Biochemist: The target is a transcriptional regulator from Yersiniaceae: MNTGNTISNRAKSRRIELGLTQAEVAELAGITQQSYQQLEAGKTKKPRNLLEISSALKCTAQWLMYGKAKLSA

The starting binder is a nanobody, numbered sequentially along its chain: QVQLVESGGGLVQAGGSLRLSCTASGYTGIFDLMAWYRQAPGKERELVAAISDDGRTVYADSVKGRFTISRDNTKNTVSLQMDSLKPEDTAVYYCNAWGFAGSFLSTEDFWGQGTQVTVSS

Computed backbone of the complex, before any changes:
Amino acid sequence: MNTGNTISNRAKSRRIELGLTQAEVAELAGITQQSYQQLEAGKTKKPRNLLEISSALKCTAQWLMYGKAKLSA
Amino acid sequence: QVQLVESGGGLVQAGGSLRLSCTASGYTGIFDLMAWYRQAPGKERELVAAISDDGRTVYADSVKGRFTISRDNTKNTVSLQMDSLKPEDTAVYYCNAWGFAGSFLSTEDFWGQGTQVTVSS
């Protein structure tokens, strides 16, 4: 599933919007670039450092994990 | 009312140094992320450096080893020490601060008005 409704696609889209590399997001979040890369590749469904990743992407953890659909439920 | 005020810009010869400073007035918390961006004429705005609330930093490749970002959480101040300046560093530099607005569901993103840095050859 490669749509705008996944955590992977939201993270990637937000990072590009901010003009950040994967390495930069990882460093700000305090995780390895490999771990961040796996999130964007769809291999991580529940990232450990969710709050730190969302702060590096200047967004809420709720939006990163669920987008707007979870707020509607 | 939160305002970000930049200072320290100006004209300097290549090889010189400047220190930019930015203070957030009207904010009583600690921003999760503070940063410096720059925009040169005819180019898109780009990240120069960012620093998290606990001191993790990133730098654009073009400034690594020459620029140092730091912050003082007690004064809500972020600074950028710029050494070994090059004409390519000429740009308007913008201070940025981002954080949560009273809950994890609400965020704030503040920008300064910018300060000009001009590096002459």
């Amino acid at each position: 599933m490669n749509t705008g409704n996944t955590i992977s696609n939201r993270a990637k889209s937000r990072r590009i919007e901010l003009g950040l590399t994967q390495a930069e997001v990882a460093e700000l979040a305090g995780i390895t670039q490999q771990s961040y890369q796996q999130l964007e590749a769809g291999k991580t469904k529940k990232p450990r450092n969710l709050l730190e990743i969302s702060s590096a992407l200047k967004c809420t953890a709720q939006w990163l994990m669920y987008g707007k659909a979870k707020l509607s439920a | 009312q939160v305002q970000l005020v930049e200072s320290g810009g100006g004209l300097v010869q290549a090889g010189g140094s400047l220190r930019l400073s930015c203070t957030a007035s009207g904010y009583t918390g600690i921003f999760d992320l503070m940063a410096w961006y720059r925009q040169a004429p005819g180019k898109e705005r780009e990240l120069v450096a960012a620093i998290s609330d606990d001191g993790r930093t990133v730098y654009a490749d073009s400034v690594k080893g020459r620029f140092t970002i730091s912050r003082d959480n007690t004064k809500n101040t972020v600074s950028l020490q710029m050494d070994s300046l090059k004409p390519e560093d000429t740009a308007v530099y913008y201070c940025n601060a981002w954080g949560f607005a009273g809950s994890f569901l609400s965020t704030e993103d503040f920008w300064g008005q910018g300060t000009q840095v001009t590096v002459s050859s």

Where do they meet?

Structural biologist: On a mostly helical surface. Target Leu28 lies against binder Leu33, Ala50, Arg56 and Val58, while target Lys58, in a loop, meets binder Leu33, Asn96, Trp98 and Asp109. Every structure and effect we discuss comes from computer predictions of the interface, not from measurement.

Biochemist: The first step is Asn96Gln, in CDR3. What happens?

Structural biologist: Asn96 hydrogen-bonds to target Lys58. Predicted affinity is far lower, with no reliable placement of the nanobody. Glutamine keeps the amide but adds a carbon, so reach probably matters. The starting design stays.

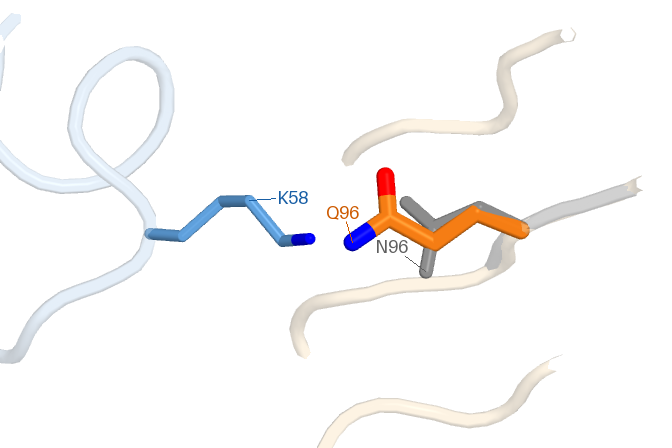
Asn96Gln near target Lys58, with the old side chain gray, the new one orange and target residues blue. Throughout, dashed lines are the polar contacts of just the one model drawn; some don't hold up in repeat predictions, and the text doesn't count them.

Biochemist: What about Arg56Ser and Tyr59Glu in CDR2, with Phe100Val in CDR3?

Structural biologist: Arg56 hydrogen-bonds to the target's Leu28 backbone and rests against Leu28 and Gly30. Tyr59 grazes target Glu24, and Phe100 covers target Leu51 and Thr60. The modelled interaction gets much weaker, leaving no trustworthy pose. Smaller side chains may sacrifice packing, but the three effects are inseparable.

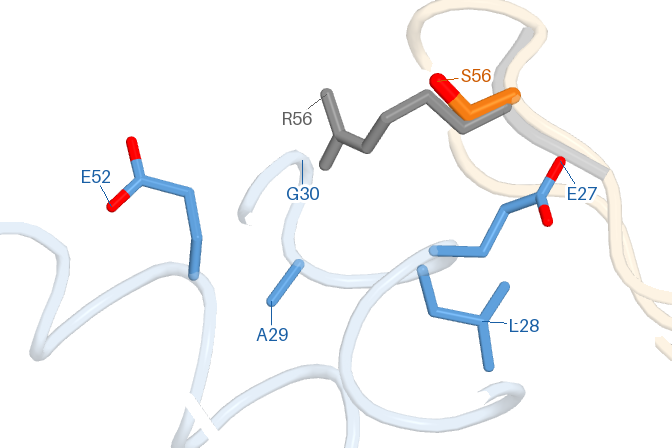
Arg56Ser near target Glu27, Leu28 and Gly30.

Biochemist: And Asp109Trp, in CDR3?

Structural biologist: Asp109 forms a salt bridge with target Lys58. The substitution is predicted to be very harmful, and the complex becomes uncertain. A bulky, neutral ring cannot supply that charge pairing.

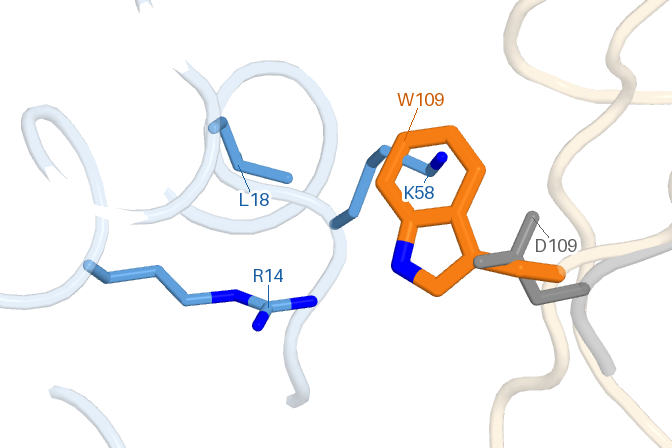
Asp109Trp near target Arg14, Leu18 and Lys58.

Biochemist: How does Asp109Pro fare?

Structural biologist: It replaces the same partner of Lys58 and brings a large predicted loss, again without a dependable pose. Proline also constrains the backbone, but two such different replacements suggest the missing charge as a shared cause.

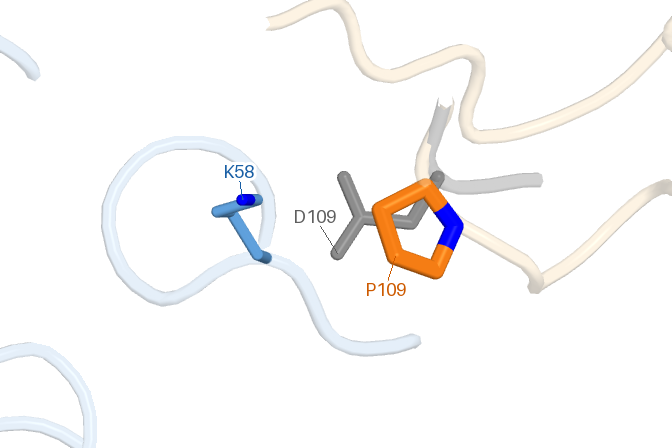
Asp109Pro near target Lys58.

Biochemist: Next come Thr57Ala in CDR2 and Thr107Ala in CDR3.

Structural biologist: These threonines only brush target Glu27 and Thr60, respectively. Predicted affinity is higher, and the pair enters the running best. The alanines remain just as peripheral, but binder Asp32 now contacts and hydrogen-bonds to target Ser55, and Asp109 adds packing against Lys58. The loops may settle differently, though neither substitution can be credited alone.

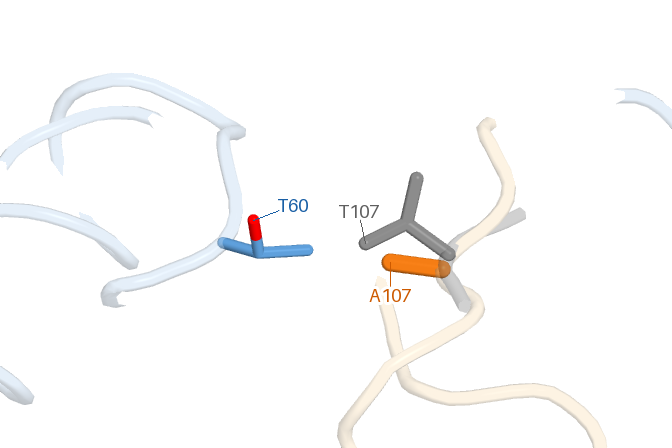
Thr107Ala near target Thr60.

Biochemist: What do Ser52Thr, Arg56Tyr and Ala57Thr do, all in CDR2?

Structural biologist: Ser52 and Ala57 skim target Leu28 and Glu27, while Arg56 now lies against Glu27, Leu28 and Gly30. The trio is predicted to diminish binding sharply, and no convincing arrangement emerges. Losing a flexible, positive side chain beside Glu27 could contribute, as could crowding.

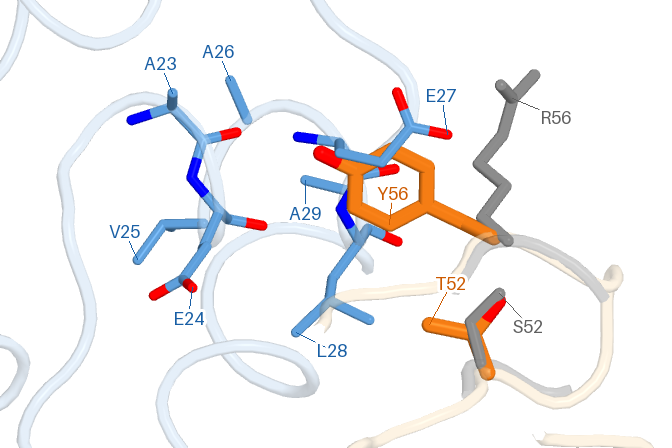
Arg56Tyr and Ser52Thr near target Glu24, Glu27 and Leu28.

Biochemist: And Val58Glu, in the same loop?

Structural biologist: Binder Val58 sits against Glu24, Glu27 and Leu28 on a target helix. The predicted loss is large, with no credible pose. Putting an acid beside two glutamates probably causes repulsion and spoils the nonpolar fit against Leu28.

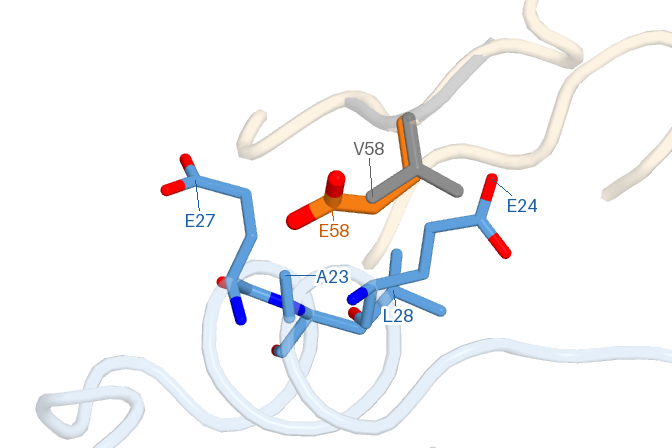
Val58Glu near target Glu24, Glu27 and Leu28.

Biochemist: Now Leu33Thr in CDR1, with Phe104Asn and Asp109Trp in CDR3?

Structural biologist: Leu33 spans target Leu28 and Lys58, Phe104 hardly reaches target Thr60, and Asp109 holds its salt bridge. The modelled interaction gets far weaker, and the placement is unreliable. Asp109Trp had that effect alone, so we learn little about the other two.

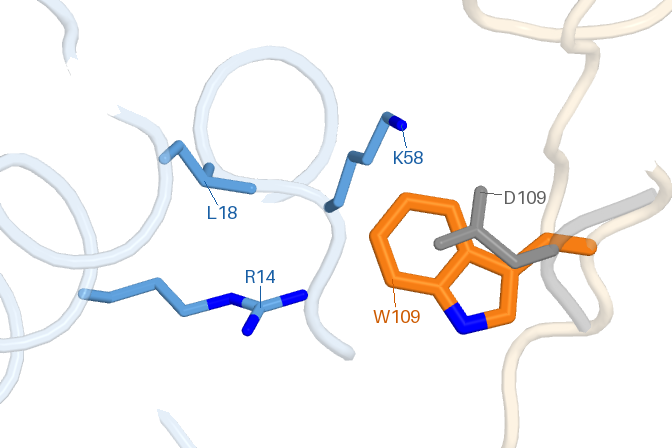
Asp109Trp near target Arg14, Leu18 and Lys58.

Biochemist: What about Trp98Phe, in CDR3?

Structural biologist: Trp98 lies over target Ser55, Lys58 and Cys59. Predicted affinity is much lower, with no well-defined complex. The smaller ring may fill this space poorly in the present loop, but there are no reliable contacts to check.

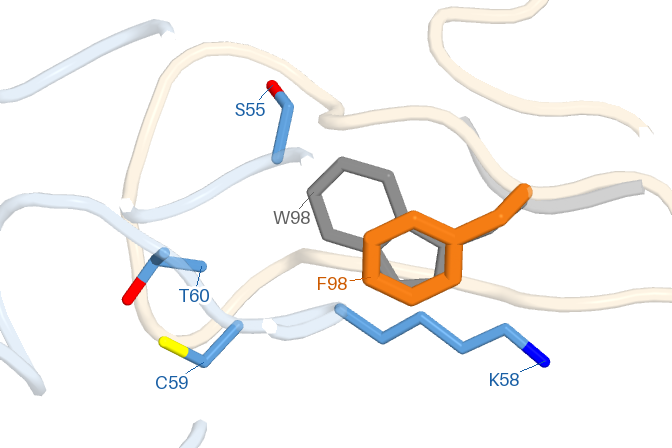
Trp98Phe near target Ser55, Lys58 and Cys59.

Biochemist: And Asp32Asn, in CDR1?

Structural biologist: Asp32 touches target Ser55 and hydrogen-bonds to it. This substitution is predicted to be helpful and joins the running best. Asn32 makes the same contacts, so they don't explain the gain. Perhaps a neutral amide is easier to shield from water than a charge.

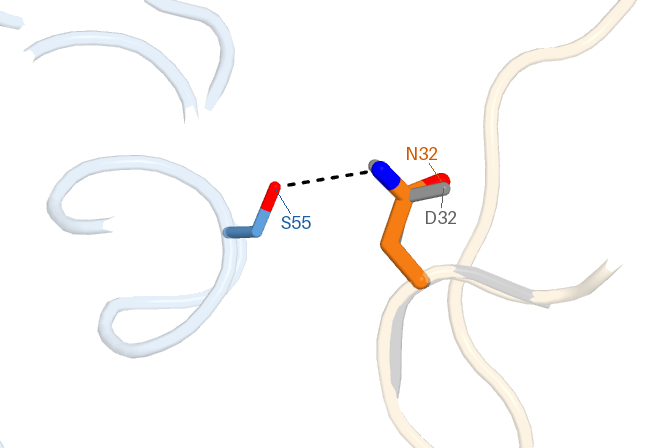
Asp32Asn near target Ser55.

Biochemist: Then Ala57Thr, Phe104Gly and Asp109Glu together?

Structural biologist: Ala57 and Phe104 make glancing contact with target Glu27 and Thr60, and Asp109 both packs and pairs with Lys58. Predicted affinity is about unchanged, so the running best stands. Thr57 and Gly104 stay marginal, and binder Leu105 loses its packing on target Gln62. Glu109 loses packing too but keeps the salt bridge, supporting the idea that charge matters most there.

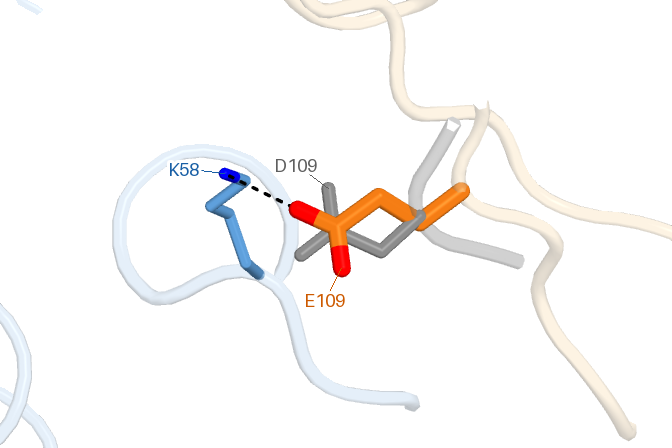
Asp109Glu near target Lys58.

Biochemist: What does Val58Arg do?

Structural biologist: It replaces the valine nestled against target Glu24, Glu27 and Leu28. It is predicted to be very harmful, and the docking becomes uncertain. Since both charges fare badly, this spot probably needs compact, nonpolar packing despite the neighbouring acids.

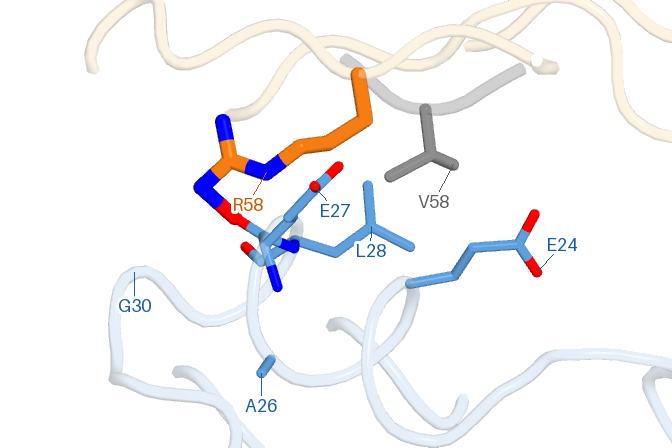
Val58Arg near target Glu24, Glu27 and Leu28.

Biochemist: How about Trp98Phe, Phe100Leu and Phe104Gly, all in CDR3?

Structural biologist: Trp98 covers target Ser55, Lys58 and Cys59, Phe100 now rests only on Leu51, and Phe104 grazes Thr60. The combination is predicted to boost binding and becomes the running best. Phe98 keeps the tryptophan's partners, Leu100 reaches both Leu51 and Ser55, and Gly104 makes backbone-to-backbone hydrogen bonds with target Ala61 and Gln62. Binder Arg56 slips off Leu28.

Trp98Phe alone was a predicted loss, before Asn32 arrived, and Phe104Gly made no such bonds in its earlier combination. The loop probably repacks as a unit, with glycine letting the backbone approach the target.

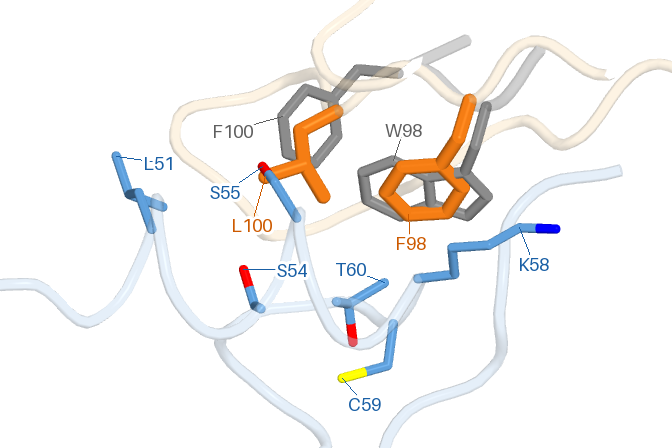
Trp98Phe and Phe100Leu near target Leu51, Ser55, Lys58 and Cys59.

Biochemist: And Leu33Val with Asn96Trp?

Structural biologist: Leu33 contacts target Leu28 and Lys58, and Asn96 hydrogen-bonds to that lysine. A large predicted loss follows, with no trustworthy pose. Valine may fall short, or tryptophan may crowd the lysine while removing its polar partner.

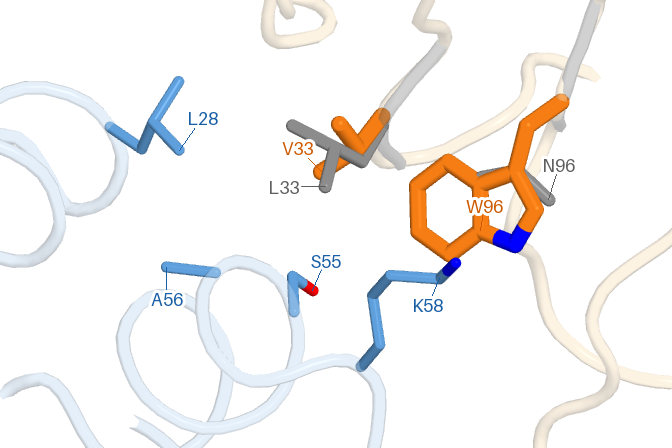
Leu33Val and Asn96Trp near target Leu28 and Lys58.

Biochemist: What happens with Arg56His and Gly104Val?

Structural biologist: Arg56 leans on target Glu27 and Gly30, while Gly104 bonds to the Ala61 and Gln62 backbone. The modelled interaction gets weaker, so neither is kept. His56 retains the packing and adds a hydrogen bond to Glu27. Val104 keeps the Gln62 bond but trades the Ala61 bond for packing. That trade, or losing arginine's charge, may be the cost.

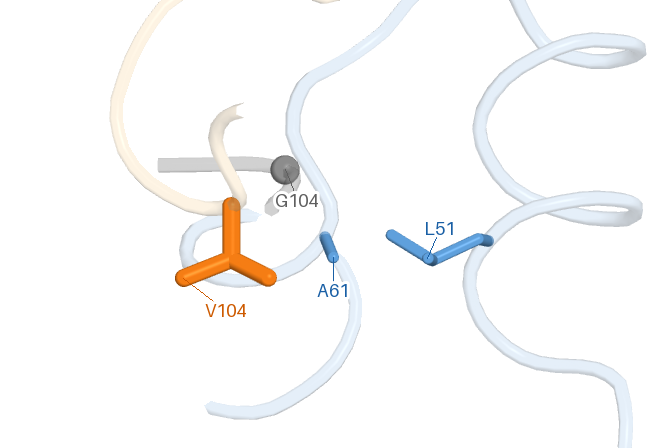
Gly104Val near target Leu51 and Ala61.

Biochemist: And Asn96Gln on the present running best?

Structural biologist: Asn96 still hydrogen-bonds to target Lys58. Predicted affinity is lower, though less drastically than in the first step. Gln96 merely packs against the lysine, binder Tyr37 picks up a hydrogen bond to it, and the Asp109 salt bridge disappears. The longer side chain seems to disturb the whole polar arrangement, so Asn96 stays.

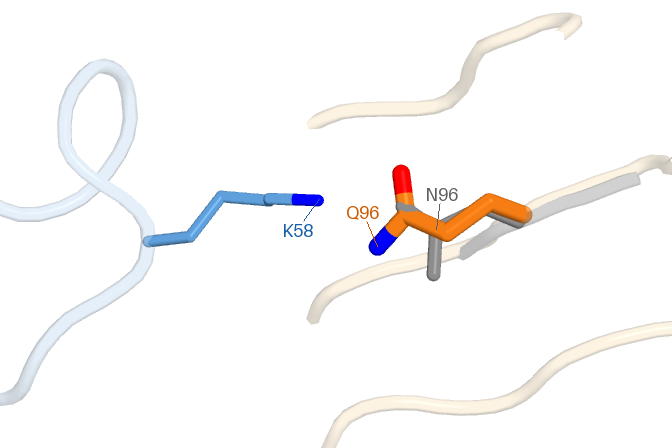
Asn96Gln near target Lys58.

Biochemist: Which design is best overall?

Structural biologist: The one carrying Asp32Asn, Thr57Ala, Trp98Phe, Phe100Leu, Phe104Gly and Thr107Ala. Its interface is confidently modelled, and its predicted affinity is far higher than at the start. Its sequence is: QVQLVESGGGLVQAGGSLRLSCTASGYTGIFNLMAWYRQAPGKERELVAAISDDGRAVYADSVKGRFTISRDNTKNTVSLQMDSLKPEDTAVYYCNAFGLAGSGLSAEDFWGQGTQVTVSS

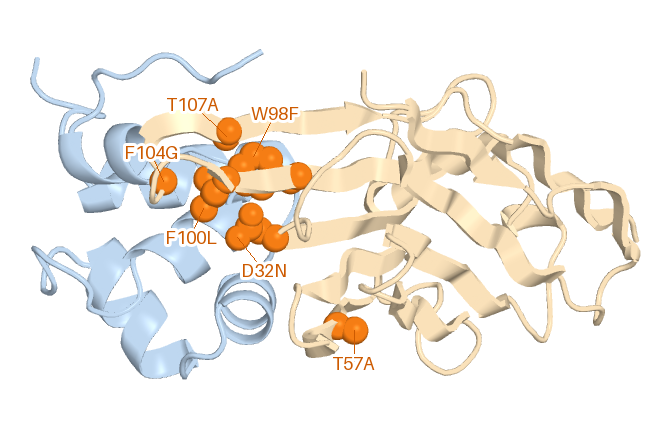
The final complex, with the target pale blue, the binder pale orange and side chains that differ from the start as orange spheres.

Biochemist: So what does this target want from a binder?

Structural biologist: The predictions favor surrounding target Lys58 with a short amide at binder position 96, an acid at 109, and packing from Leu33 and an aromatic ring at 98. Target Leu28 suits nonpolar partners, namely Leu33, Ala50 and Val58, with Arg56 alongside at Glu27 and Gly30.

In CDR3, they favor Phe98, Leu100 and Gly104 as a set, covering target Leu51, Ser55 and Cys59 and pairing backbones at Ala61 and Gln62, with Leu105 against Gln62. They also prefer asparagine to aspartate at binder position 32, and the paired alanines at 57 and 107, though none is a main contact in the final model.

They disfavor either charge at binder position 58, a longer side chain at 96, losing the acid at 109, and shrinking the ring at 98 on its own.